Fitting a nanobody to a bacterial cyclophilin-like domain

A protein surface made largely of loops poses an awkward chemical problem. This site, on a bacterial cyclophilin-like domain-containing protein, mixed aromatic rings and prolines with charged groups and exposed backbone. A binder had to cover the greasy parts while finding partners for the polar ones. Every structure and binding outcome described here was computed, not measured.

The target sequence: MLVLHTMNLIHRPIWMLGSGLFIVSYLGFAGIAWAGSESVQAQNESTQGNIEIVLNVEGQDIVVALEDSATTRDFLSQLPLTLTFEDHNGTEKISYLPRRLSTEGAPDGYDPQVGTFAYYAPWGNLALYYKDFVYSRSLINLGSITSGLEVLSQSPTFTVTITLAD

The starting nanobody: QVQLQESGGGLVQPGGSLRLSCTASESISSLDSVGWYRQISGKERELVARINIEFGMTDYSDSVKGRFTITRDNTKNTVYLQMNSLKRGDTAVYYCNAKPYLDSEYRDIWGQGTQVTVSS

Numbering runs sequentially along each chain, without an antibody scheme, and CDR1 to CDR3 are the nanobody's binding loops. Each round made one edit to the template, the best design so far.

Round one changed tyrosine 101 to threonine in CDR3. The tyrosine lay against the target's Arg137 and hydrogen-bonded to it. The prediction was a much worse binder, with no reliable placement on the target. Threonine kept a hydroxyl but probably lacked the reach and flat face to cover the arginine.

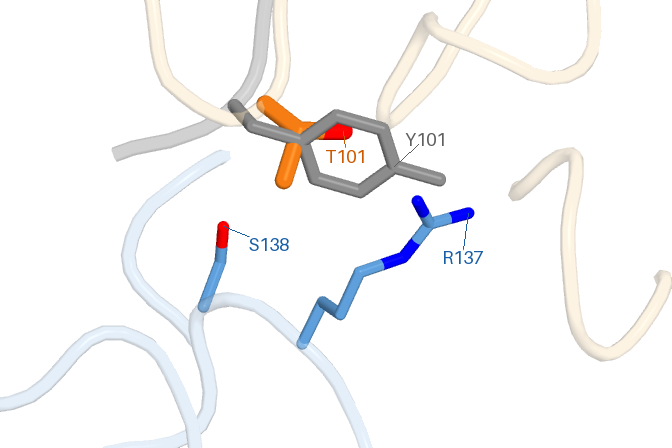
Tyrosine 101 to threonine, overlaid on the template's pose near Arg137 and Ser138, with the old side chain gray, the new one orange and target residues blue. Each close-up shows one of several predicted models, with close polar atoms joined by dashes; only those that persist from model to model count as bonds in the text.

Round two changed arginine 50 to glutamate in CDR2, where the arginine rested on the target's Trp123. This made the nanobody bind far worse in the model, which could not settle on a pose. An aromatic face generally suits a positive guanidinium group better than a shorter, negative side chain.

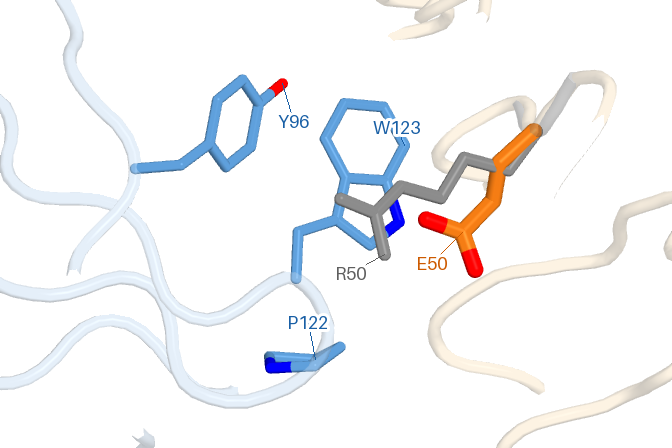
Arginine 50 to glutamate, overlaid on the template's pose near Tyr96, Pro122 and Trp123.

Round three tried leucine 102 to phenylalanine. This CDR3 leucine touched the target's Thr103, Ser138 and Ile140, and its backbone hydrogen-bonded to Ser138. Against the template, the variant was predicted to bind much more weakly. Its position was uncertain, perhaps because a rigid ring could not fit where the branched leucine had.

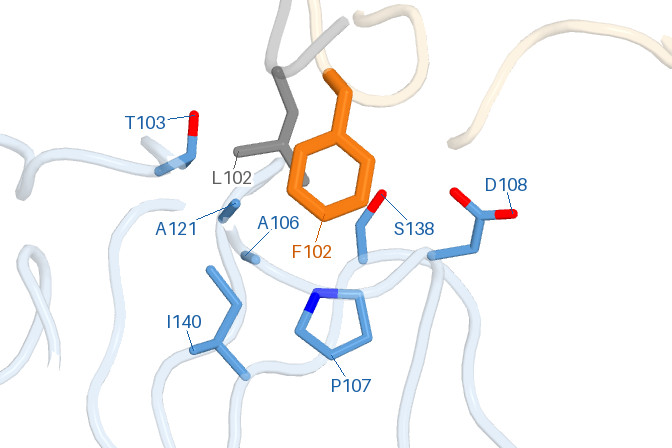
Leucine 102 to phenylalanine, with Thr103, Ser138 and Ile140.

In round four, the edit was methionine 57 to asparagine in CDR2. The methionine nestled against the target's His88, Asn89 and Phe133. The result was a far worse predicted binder, without a dependable pose. A short, polar amide was probably a poor cover for this partly aromatic patch.

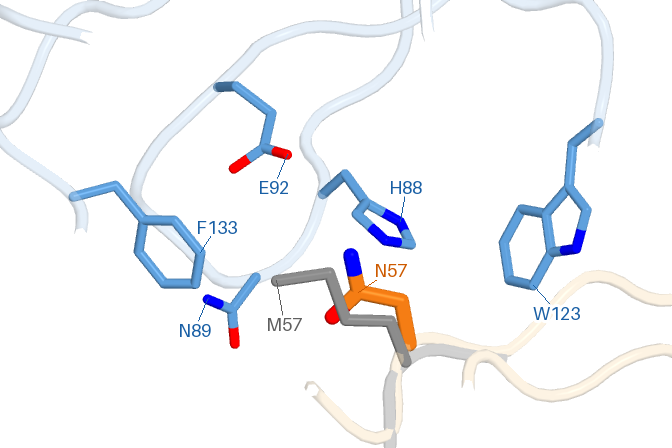
Methionine 57 to asparagine, overlaid on the template's pose near His88, Asn89 and Phe133.

Round five took aspartate 32 to tyrosine. The CDR1 aspartate touched the target's Pro122 and hydrogen-bonded to Ser138. The edit made modelled binding much worse and left the docking unresolved. The ring may have crowded a spot suited to a small hydrogen-bond acceptor.

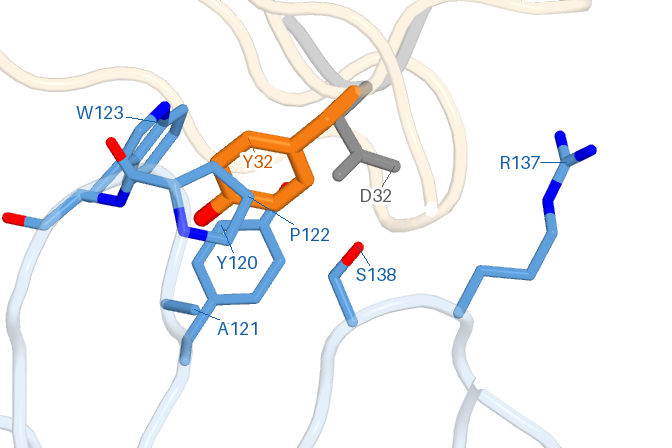
Aspartate 32 to tyrosine, overlaid on the template's pose near Pro122, Arg137 and Ser138.

Round six changed aspartate 103 to tryptophan, at a CDR3 position that only grazed the target's Asp108. The variant was expected to bind far more weakly than the template, and no convincing complex emerged. So slight a contact did not explain the loss.

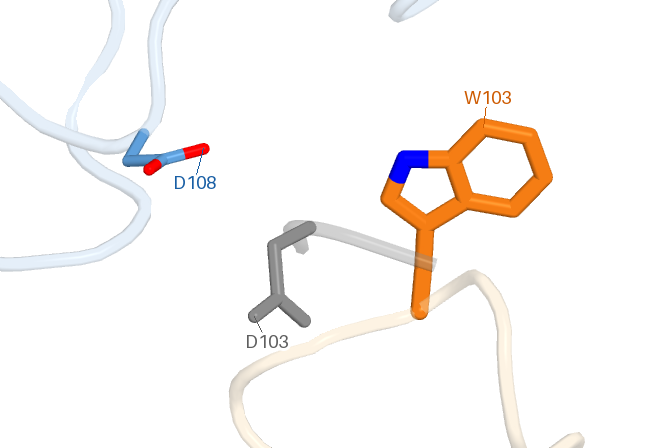
Aspartate 103 to tryptophan, overlaid on the template's pose near the target's Asp108.

Round seven tried asparagine 52 to tyrosine in CDR2. The asparagine hydrogen-bonded to the target's Tyr120 and sat against Trp123. The model gave a much worse binder that it could not place with confidence. Tyrosine was probably too long to reproduce that close polar contact.

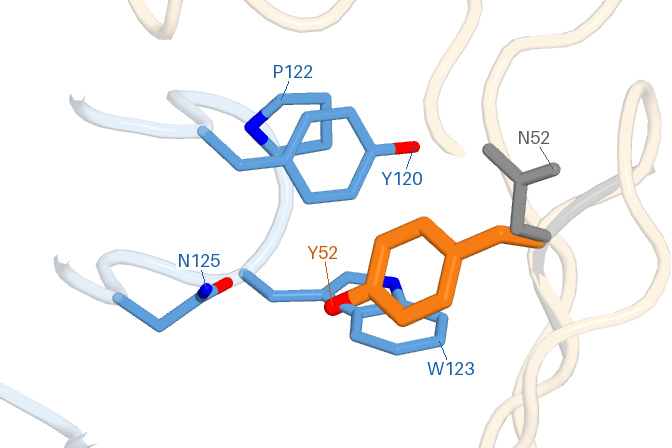
Asparagine 52 to tyrosine, overlaid on the template's pose near Tyr120 and Trp123.

Round eight changed isoleucine 51 to leucine, at a CDR2 residue that just brushed the target's Trp123. This made predicted binding far worse, with no trustworthy pose. The contacts offered no explanation, though moving a side-chain branch might have disturbed the loop.

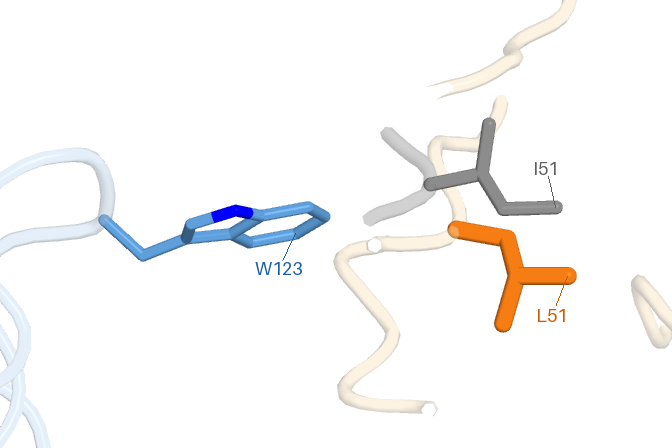
Isoleucine 51 to leucine, with Trp123.

Round nine took lysine 99 to phenylalanine in CDR3. The lysine leaned on the target's Pro122, with its positive charge close to Arg100. The variant was predicted to bind much more tightly and became the template. Phe99 packed against both residues, probably replacing repulsion with a favorable ring contact. Elsewhere, the binder's Asp32 gained a salt bridge to Arg137, while its Tyr101 lost the hydrogen bond to that arginine.

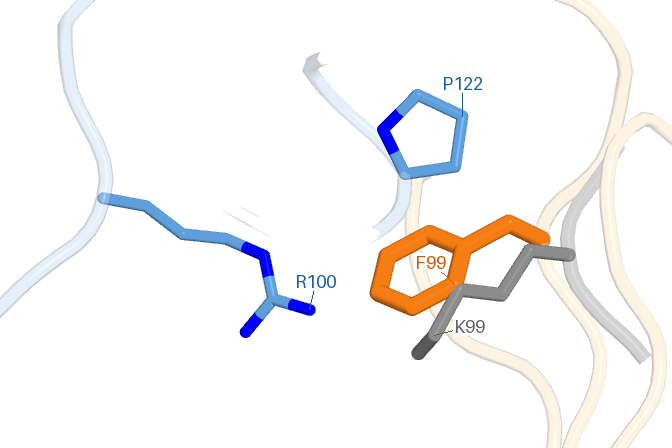
Lysine 99 to phenylalanine, with Arg100 and Pro122.

Round ten changed phenylalanine 99 to alanine, at the ring now resting on the target's Arg100 and Pro122. The outcome was a far worse predicted binder. Alanine scarcely reached Pro122, suggesting that removing the charge was not enough and that the space needed filling.

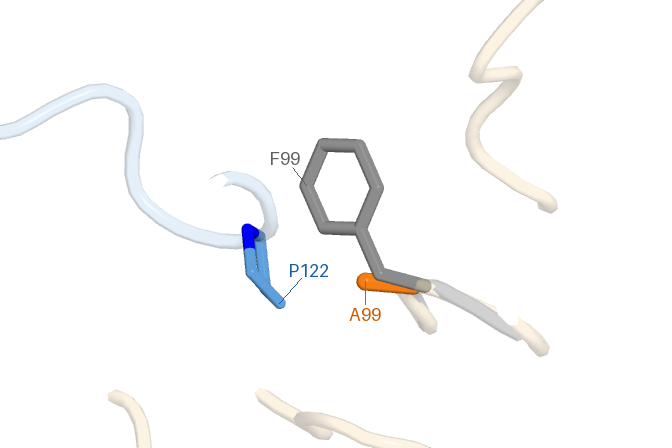
Phenylalanine 99 to alanine near Pro122, with the template laid onto the variant's pose.

Round eleven tried phenylalanine 99 to leucine, starting from the same contacts. The edit made the nanobody bind worse in the model, though less drastically than alanine. Leucine kept Pro122 but missed Arg100, and the binder's Asp103 came near the like-charged target Asp108. Hydrophobic bulk seemed to do part of the job, and a flat ring more.

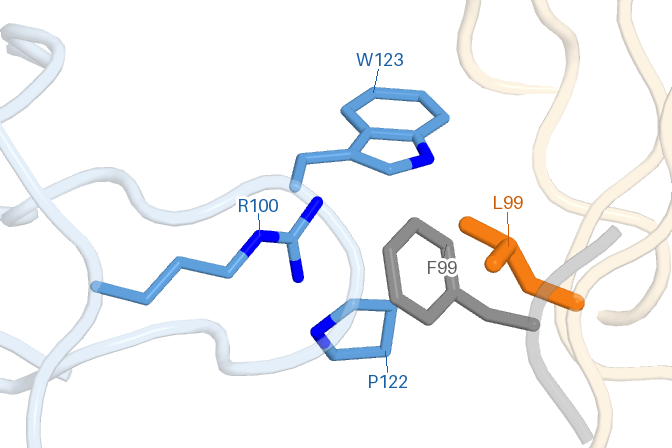
Phenylalanine 99 to leucine, with Arg100, Pro122 and Trp123.

Round twelve changed methionine 57 to phenylalanine, beside the target's His88, Asn89 and Phe133. The variant was predicted to bind more tightly than the template and replaced it. Phe57 touched the same residues, so the gain probably came from a broader, stiffer surface against their side chains. That also fitted asparagine's poor showing here.

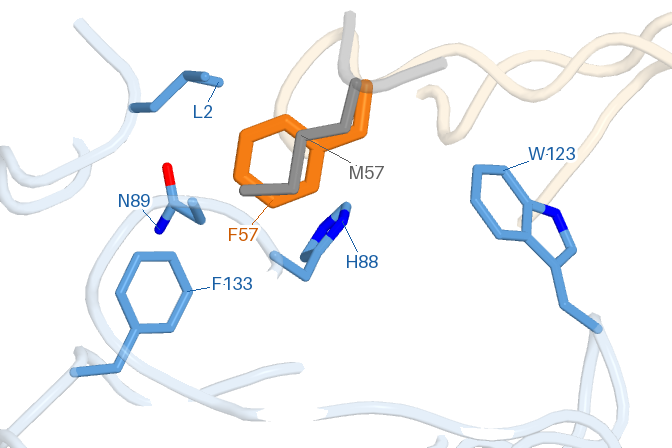
Methionine 57 to phenylalanine, with His88, Asn89 and Phe133.

Round thirteen took aspartate 59 to glutamate in CDR2. The aspartate hydrogen-bonded to the target's Tyr96 and touched Trp123. The prediction was a worse binder. Glutamate kept those contacts and added packing on Tyr96, so no lost contact explained the result, although the longer chain may have fitted less comfortably.

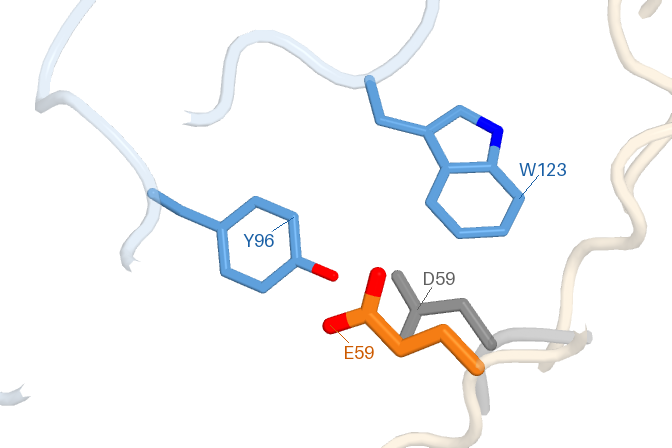
Aspartate 59 to glutamate, with Tyr96 and Trp123.

Round fourteen changed glutamate 54 to glutamine. Originally salt-bridged to the target's Arg137, this CDR2 glutamate now packed against it and hydrogen-bonded to its backbone. The edit improved predicted binding and was carried forward. Gln54 kept those contacts and also bonded to the backbone of Tyr135, plausibly because an amide can donate hydrogen bonds as well as accept them. The binder's Leu102 gained contact with target Asp108, while its Asp32 left Pro122 and its Phe99 left Arg100.

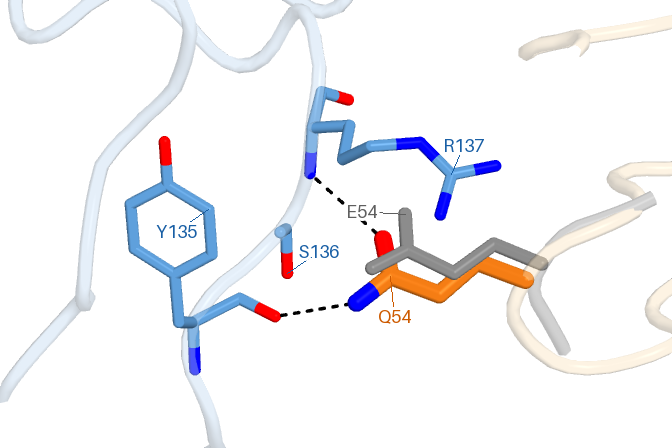
Glutamate 54 to glutamine, with Tyr135, Ser136 and Arg137.

Round fifteen tried asparagine 52 to isoleucine, at the residue bonded to the target's Tyr120 and touching Trp123. Compared with the template, the variant was expected to bind much more weakly. Isoleucine stayed on Trp123 but lost the hydrogen bond, and the pose shifted. The binder's Gln54 stopped packing on Arg137 and its Leu102 left target Asp108, although its Asp32 regained Pro122. Together with the tyrosine result, this suggested a need for a small polar side chain.

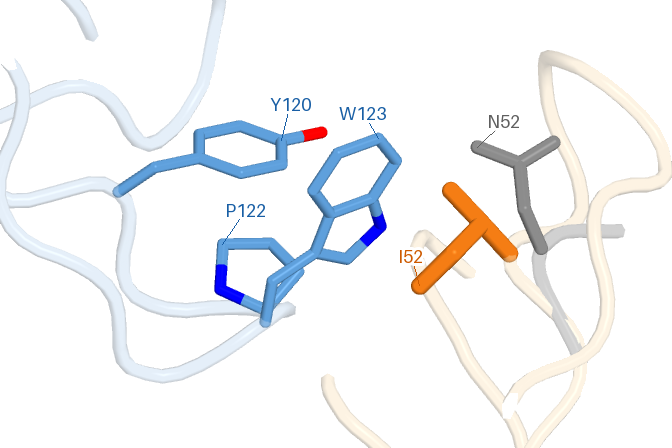
Asparagine 52 to isoleucine near Tyr120 and Trp123, with the template laid onto the variant's pose.

The best design combined lysine 99 to phenylalanine, methionine 57 to phenylalanine and glutamate 54 to glutamine. It had a confidently modelled interface and was predicted to bind far better than the starting nanobody.

Its sequence: QVQLQESGGGLVQPGGSLRLSCTASESISSLDSVGWYRQISGKERELVARINIQFGFTDYSDSVKGRFTITRDNTKNTVYLQMNSLKRGDTAVYYCNAFPYLDSEYRDIWGQGTQVTVSS

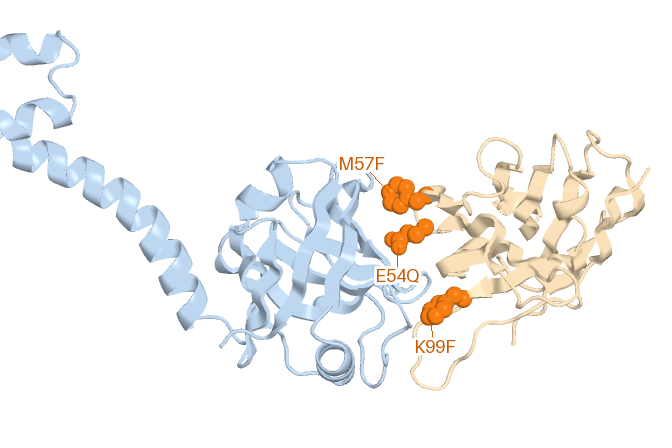
The final complex, with the target pale blue, the binder pale orange and the side chains that differ from the start as orange spheres.

The predictions favored aromatic rings at binder position 99, against the target's Ala121 and Pro122, and at 57, against His88, Asn89 and Phe133, where the binder's Phe55 also packed. Around the target's Trp123, they favored keeping the binder's Arg50, with short polar side chains at 52 and 59 bonding to Tyr120 and Tyr96. Along the target's stretch from Tyr135 to Ile140, they favored a neutral amide at binder position 54, aspartate at 32, tyrosine at 101 and leucine at 102. The target's Arg100 ended up paired with the binder's Asp108.

The predictions argued against a positive or tiny side chain at binder position 99, a short polar one at 57, an acid at 50 and extra length at 59. Rings were no general remedy, faring badly at 32, 52, 102 and 103, and even the lightly touching Ile51 was best left alone.